The target was a bacterial L,D-transpeptidase, with the sequence: MANYTIDIKRGKDSGTLTYSGGVSVSTTCWWDPKRKIPARTYTGCSATTMATKKNSLGKPREAIFFPDVPGYKGIFIHMGTNAAWSDGCIVIAEAEIKKIYNDILPKDGKNVTVTVSDE

The starting minibinder had the sequence: QEEREREREEREFEIAQRIFPLLRRIYGLSDHYIEYILKTAGREFFYNTRDDEDFTEENLFYYIYNRVLNV

Backbone model:
């Protein structure tokens, strides 16, 4: 069974998110400094849509859901272009999260591993 | 059949958006925790509720309350 991987390397004010699967993505990411999740490997994440938030087309927002983050609930990677968008989550440009979302199957498959590290 | 599934998914989103402010106001839950609840217990409700007549805001609220908040 294919397992998808995302790597996030956090710098001072921004970081780099990379994804390699059926497509390759390398893009800038941001986070909420008040909800900076621990640097570790998070298994069992899923490509999904957010339950109440909309994307630019008014449809459910594409995201990567982290089901188990110590000390935090409701952590996603979703659309945003700076730290102000993060709202406690990790954000990347909408076009990039859509590429990753569309490439990962099945949706809600707990088949994504996200590794978060600090530089 | 496919249109019926699409309409149900749209209704899932609409119901979730309606219950969000209720959970925030009544129980004082954070936005992030509400999203978490809806992605976990809420999704379980949607999978287990086959009849459209049972697929309501009230039934979802009751489900979340009993499974997550009042346990």
């Amino acid at each position: 069974m294919a397992n998808y991987t995302i790597d996030i390397k956090r710098g001072k004010d921004s970081g780099t998110l990379t994804y390699s699967g059926g497509v390759s993505v390398s893009t800038t990411c941001w986070w909420d400094p008040k909800r900076k999740i621990p640097a570790r490997t998070y298994t069992g994440c899923s490509a999904t849509t957010m339950a109440t938030k909309k994307n630019s087309l008014g449809k459910p927002r594409e995201a990567i859901f982290f089901p188990d983050v110590p000390g935090y609930k409701g952590i996603f990677i979703h659309m945003g272009t700076n730290a102000a968008w993060s709202d406690g989550c990790i954000v990347i440009a909408e076009a990039e999260i859509k590429k990753i979302y569309n490439d990962i199957l099945p949706k809600d498959g707990k088949n994504v591993t996200v590794t978060v590290s600090d530089e | 059949q496919e249109e019926r599934e699409r309409e149900r998914e749209e209704r899932e989103f609409e119901i979730a958006q309606r219950i969000f402010p209720l959970l925030r106001r009544i129980y004082g839950l954070s936005d992030h925790y509400i999203e978490y609840i809806l992605k976990t217990a809420g999704r379980e409700f949607f999978y287990n509720t086959r009849d459209d007549e049972d697929f309501t805001e009230e039934n979802l609220f009751y489900y979340i309350y009993n499974r997550v908040l009042n346990v």

The target's site comprised strand residues Thr48, Thr49, Phe65 and Phe76, a loop from Met50 to Lys54, and other loop residues including Arg35, Lys73, Asp87 and Asp108. The binder met it with two helices: the first supplied Phe13, Gln17 and Phe20, and the second the stretch from Asp31 to Arg43. All structures and outcomes here were computed, and none was measured in a laboratory.

Every replacement was made in the binder, and each variant was compared with the baseline, the best design up to that point.

## Variant 1

E35Y with K39L made the modelled interaction much weaker, leaving no reliable pose. The binder's Glu35 had hydrogen-bonded to the target's Ala51 and Thr52, and its Lys39 to Thr48 and Thr49. Losing both polar anchors was a plausible cause.

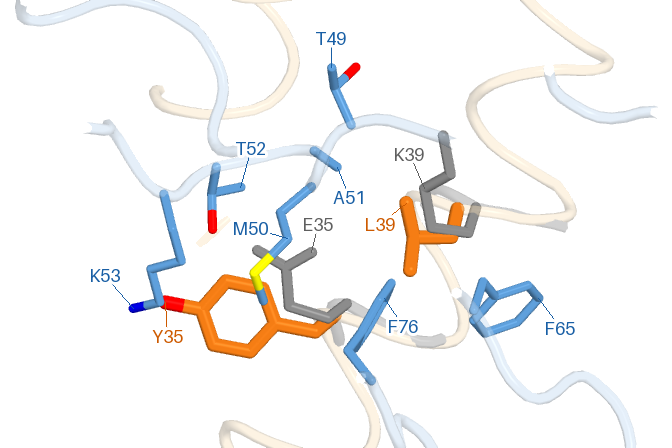
K39L and E35Y are laid onto the earlier pose near target Thr49 to Lys53, Phe65 and Phe76, with old side chains gray, new ones orange and target residues blue. Here and below, any dashes link polar atoms that lie close in one sampled model; the description keeps to bonds found in a majority of the models.

## Variant 2

After D31P and R43W, the modelled interaction was about the same. Pro31 removed a negative charge near the target's Asp87, while Trp43 gave up a salt bridge to its Asp108. The binder's Lys39 took over that bridge, perhaps compensating.

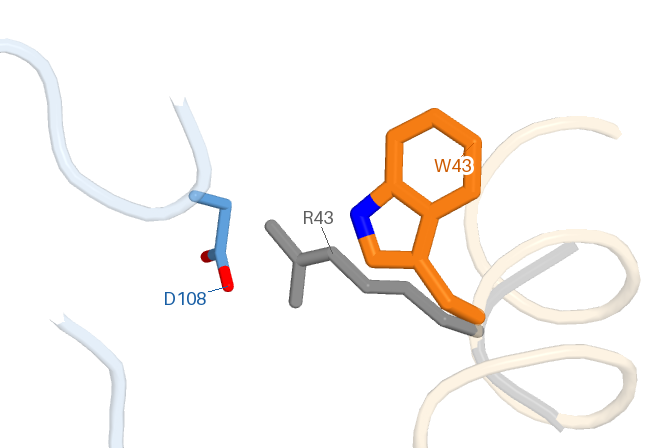
R43W is shown with target Asp108.

## Variant 3

H32L, Y36R, K39P and R43E together weakened the modelled interaction greatly. No dependable pose emerged, but the hazards included proline within the second helix, an acid facing the target's Asp108, and arginine beside its Lys73.

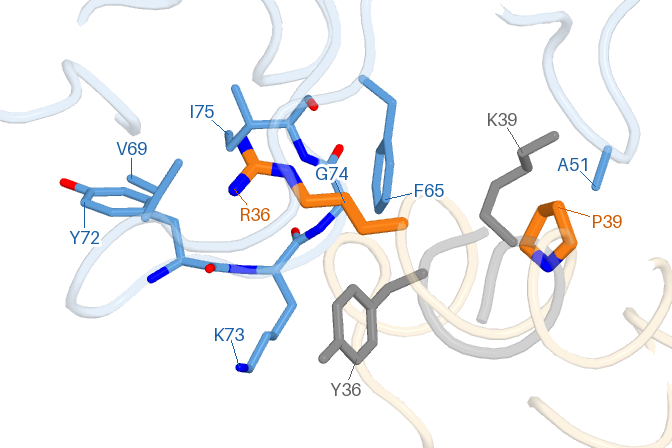
K39P and Y36R are laid onto the earlier pose near target Ala51, Phe65 and Tyr72 to Ile75.

## Variant 4

A16H and L38A left the modelled interaction essentially unchanged. His16, on the first helix, packed against the target's Ala51, while Ala38, on the second, largely withdrew from it. The gain and loss may have cancelled.

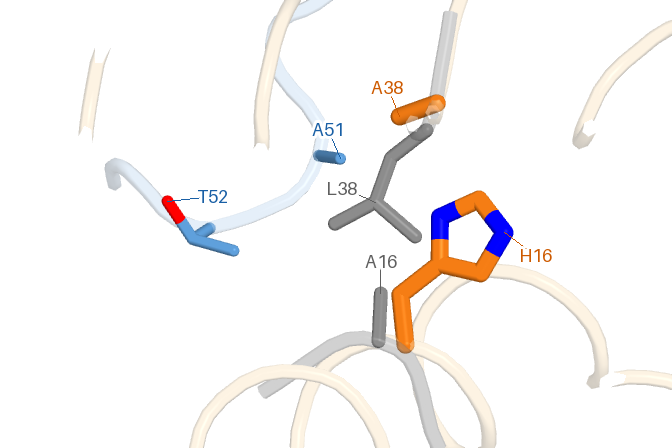
A16H and L38A are shown with target Ala51 and Thr52.

## Variant 5

With H32N, Y33D, E35D and K39H, the modelled interaction became far weaker and the pose uncertain. Aspartate is one carbon shorter than glutamate, so Asp35 may have fallen short of the target's Ala51 and Thr52, though any of the replacements could have contributed.

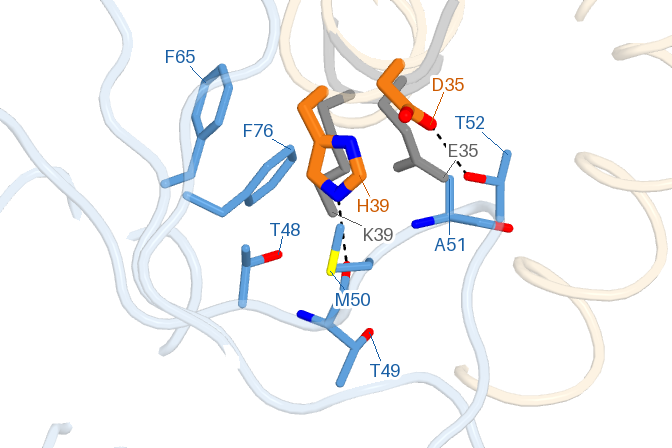
K39H and E35D are shown with target Thr48 to Thr52, Phe65 and Phe76.

## Variant 6

A16N and K39Q strengthened the modelled interaction, and this variant became the baseline. Ala16 had only grazed the target, whereas Asn16 hydrogen-bonded to its Ala51 backbone. Gln39 kept lysine's bonds to the target's Thr48 and Thr49, still lay against Phe65 and Phe76, and added a bond to the Ala51 backbone. The binder's Arg43 also reached Thr48.

Amides both donate and accept hydrogen bonds, which probably suited this exposed backbone, but the two replacements' shares could not be separated.

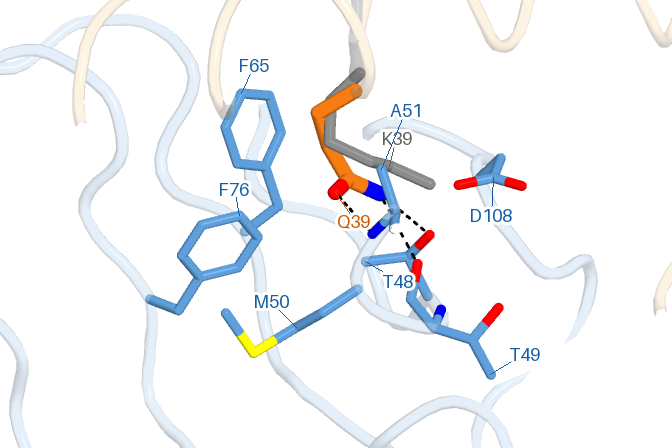
K39Q is shown with target Thr48 to Ala51, Phe65, Phe76 and Asp108.

## Variant 7

Q17P and R43K produced a far weaker modelled interaction, without a trustworthy pose. Gln17 had bonded to the target's Thr52 backbone, and Arg43 to its Thr48, Thr49 and Asp108. Lysine preserved the charge, so proline distorting the first helix seemed the likelier problem.

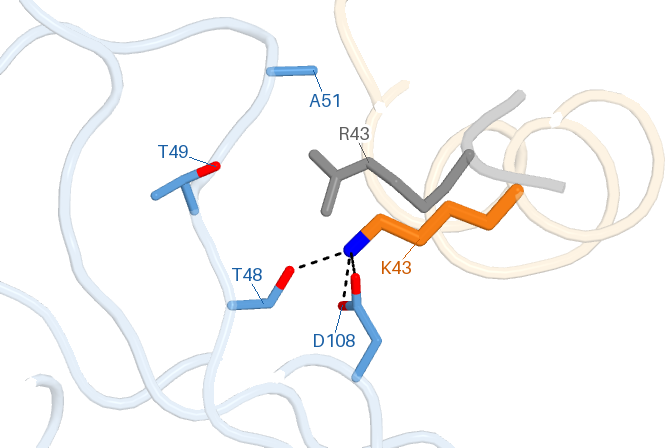
R43K is shown with target Thr48, Thr49, Ala51 and Asp108.

## Variant 8

Under Q39V and R43L, the modelled interaction weakened. Val39 still touched the target's Phe65 and Phe76, and Leu43 its Asp108, but their hydrogen bonds and the salt bridge were gone. Nonpolar packing apparently could not replace that network.

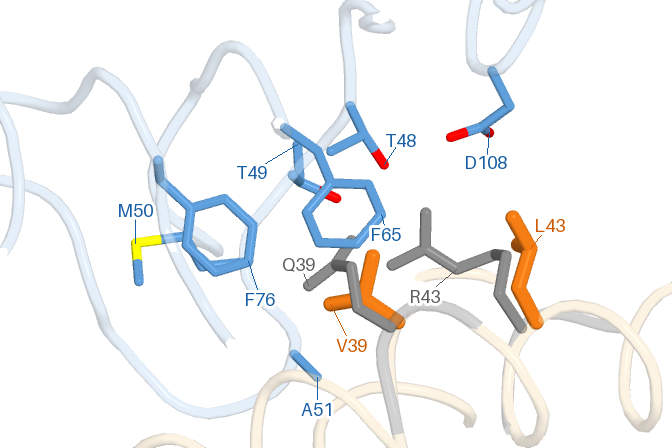
Q39V and R43L are shown with target Thr48 to Ala51, Phe65, Phe76 and Asp108.

## Variant 9

N16W with R43M weakened the modelled interaction sharply, and the binder could not be placed reliably. Tryptophan may have been too bulky beside the target's Ala51, and methionine lacked the charge to pair with its Asp108.

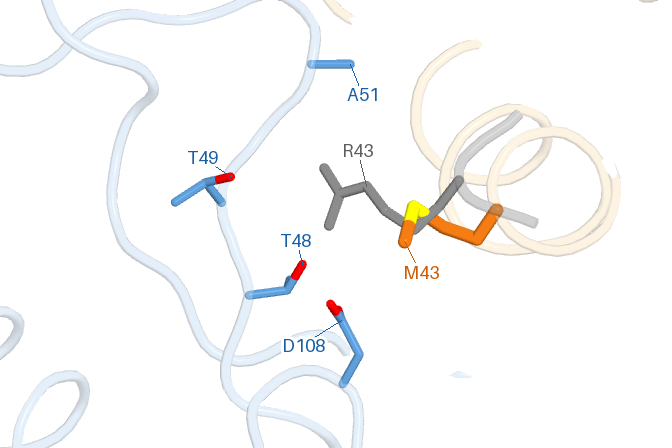
R43M is shown with target Thr48, Thr49, Ala51 and Asp108.

## Variant 10

H32S and Q39H made no appreciable difference to the modelled interaction. Ser32 lost histidine's bonds to the target's Asp87. His39 lost glutamine's backbone bonds but still bonded to the target's Thr48 and packed against Phe65 and Phe76, which may have sufficed.

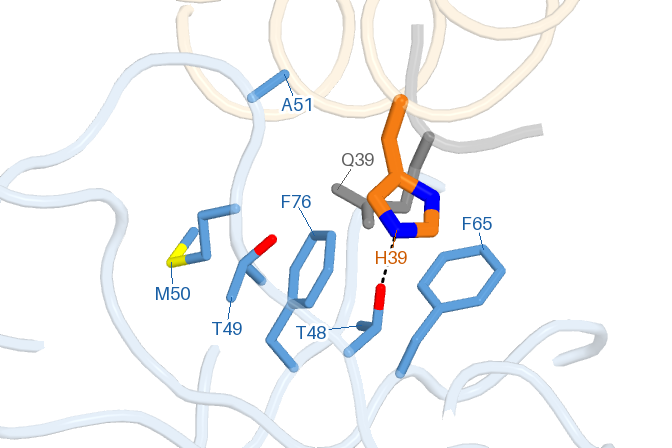
Q39H is shown with target Thr48 to Ala51, Phe65 and Phe76.

## Variant 11

E35W and Q39I left the modelled interaction much weaker, with no credible pose. Two hydrophobic side chains replaced the binder's central polar pair, probably depriving the target's Thr48, Thr52 and nearby backbone of hydrogen-bond partners.

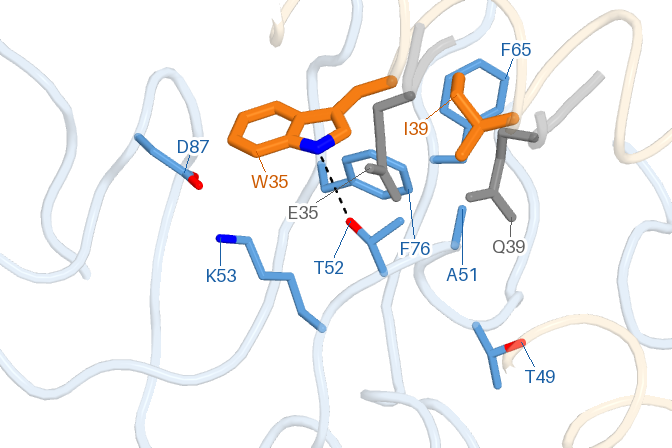
Q39I and E35W are shown with target Thr49, Ala51 to Lys53, Phe65, Phe76 and Asp87.

## Variant 12

The modelled interaction became far weaker with F13I and L38Y, and the pose was unresolved. Phe13 had covered the target's Ala51 to Lys54 and Pro60, a broad patch for isoleucine to fill. Alternatively, Tyr38 may have crowded the loop that leucine had only brushed.

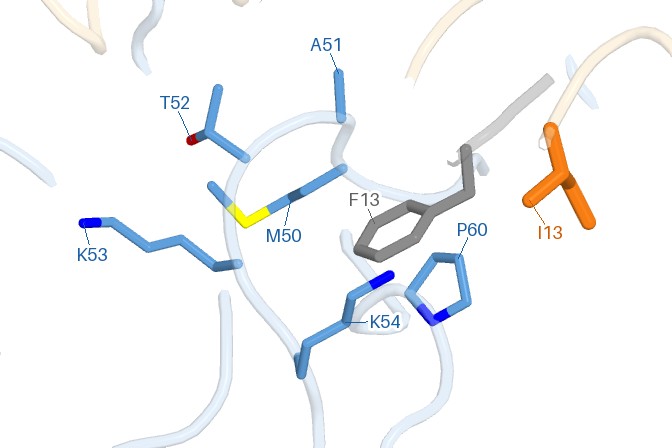
F13I is shown with target Met50 to Lys54 and Pro60.

## Variant 13

F20A and H32N gave a stronger modelled interaction and were carried forward. Ala20 largely left the target's Thr52, and Asn32 kept only a bond to its Asp87 backbone. Meanwhile, the binder's Glu35 packed against the target's Met50 and Ala51, and Leu38 against Ala51. The second helix may have settled more snugly, although the same contacts had appeared in variant 8 without a gain.

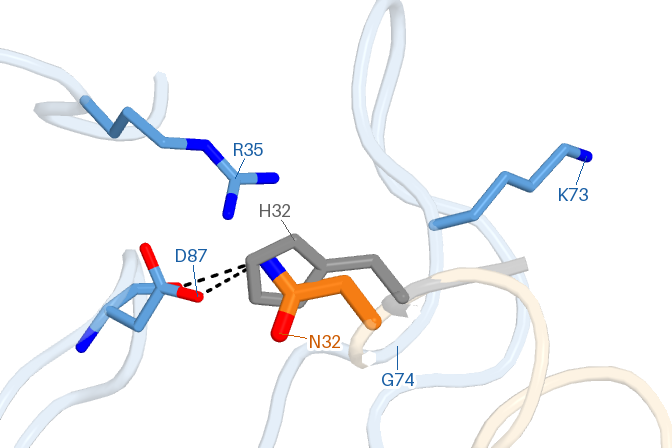
H32N is shown with target Arg35, Lys73, Gly74 and Asp87.

## Variant 14

N16L and E35D made the modelled interaction much weaker, and no firm pose remained. Leucine could not repeat Asn16's bond to the target's Ala51, and the shorter Asp35 may again have missed that loop.

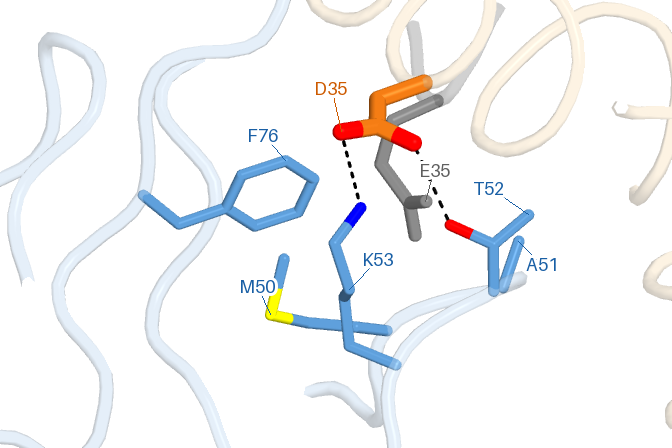
E35D is shown with target Met50 to Lys53 and Phe76.

## Variant 15

With N32F and V71Q, the modelled interaction grew stronger, giving a new baseline. Phe32 traded a backbone hydrogen bond for packing against the target's Arg35, Asp87 and Gly88, where a flat ring could lie along arginine and glycine. Position 71, at the binder's end, made no steady contact before or after, so Phe32 was the likelier contributor.

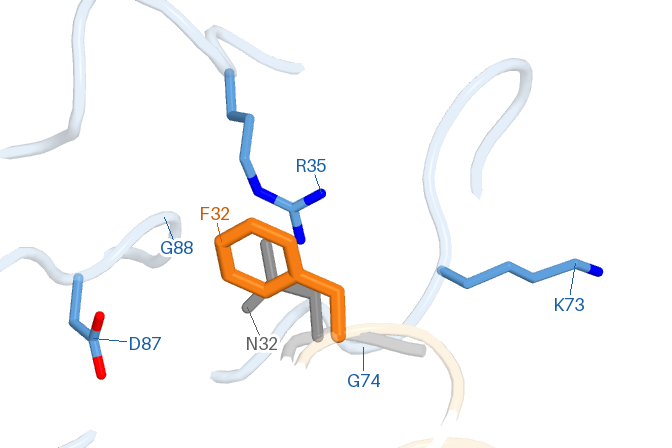
N32F is shown with target Arg35, Lys73, Gly74, Asp87 and Gly88.

## Variant 16

I26K, D31E, Y33D and F55L strengthened the modelled interaction, and all were kept. The longer Glu31 formed a salt bridge with the target's Lys53, where Asp31 had lacked a steady contact. Asp33 gave up tyrosine's packing on the target's Lys73 but offered a complementary charge nearby. Positions 26 and 55 had no lasting target contacts. Better charge matching was a plausible explanation, though no replacement was isolated.

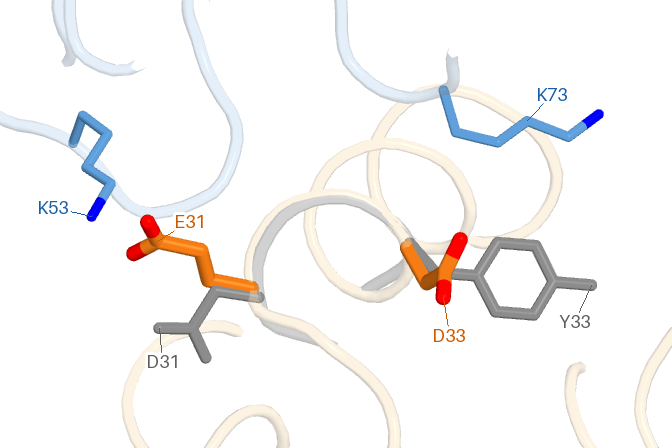
D31E and Y33D are shown with target Lys53 and Lys73.

## Variant 17

Q17L, F32N, Q39N and R43K yielded a weaker modelled interaction. Leu17 packed on the target's Thr52, and Lys43 kept arginine's polar contacts. However, Asn32 lost the ring's packing, and the shorter Asn39 lost its bonds to the target's Thr48, Thr49 and Ala51. Those losses probably dominated.

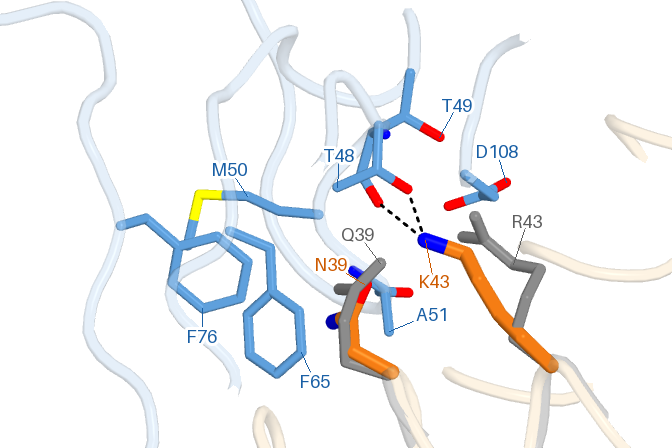
Q39N and R43K are shown with target Thr48 to Ala51, Phe65, Phe76 and Asp108.

## The resulting design

Variant 16 was the best overall, with a confidently placed interface and a far stronger modelled interaction than the start. It carried A16N, F20A, I26K, D31E, H32F, Y33D, K39Q, F55L and V71Q, and its sequence was: QEEREREREEREFEINQRIAPLLRRKYGLSEFDIEYILQTAGREFFYNTRDDEDLTEENLFYYIYNRVLNQ

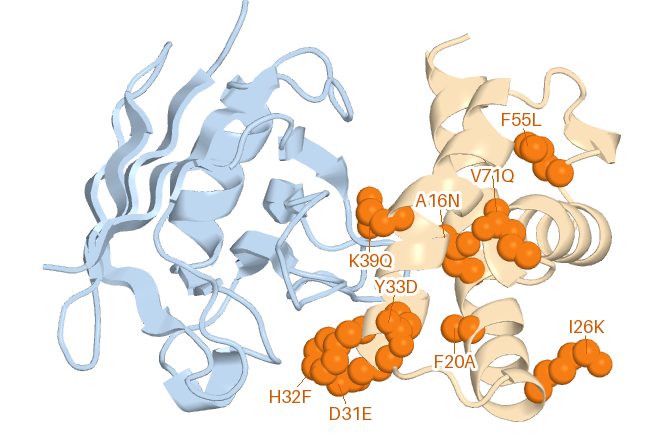
The whole final complex shows the target in pale blue, the binder in pale orange and side chains that differ from the start as orange spheres.

## What the target wants

The predictions favored polar side chains long enough to reach the target's Thr48 to Thr52 stretch. On the binder, these were Glu35, Gln39 and Arg43, the last also pairing with the target's Asp108, supported by Asn16 from the first helix. Histidine at 39 appeared tolerable.

Around this core, the models favored aromatic packing: binder Phe13 on the target's Ala51 to Lys54 loop, Phe32 against Arg35 and Gly88, and Tyr36 against Phe65 and Lys73. Binder Glu31 and Tyr47 added polar contacts with the target's Lys53 and Asp108, respectively.

The predictions disfavored variants that shortened Glu35 or Gln39, put hydrophobic residues at 16, 35 or 39, replaced Phe13, or placed proline mid-helix. Because replacements always came in groups, these patterns were better supported than any single residue's effect.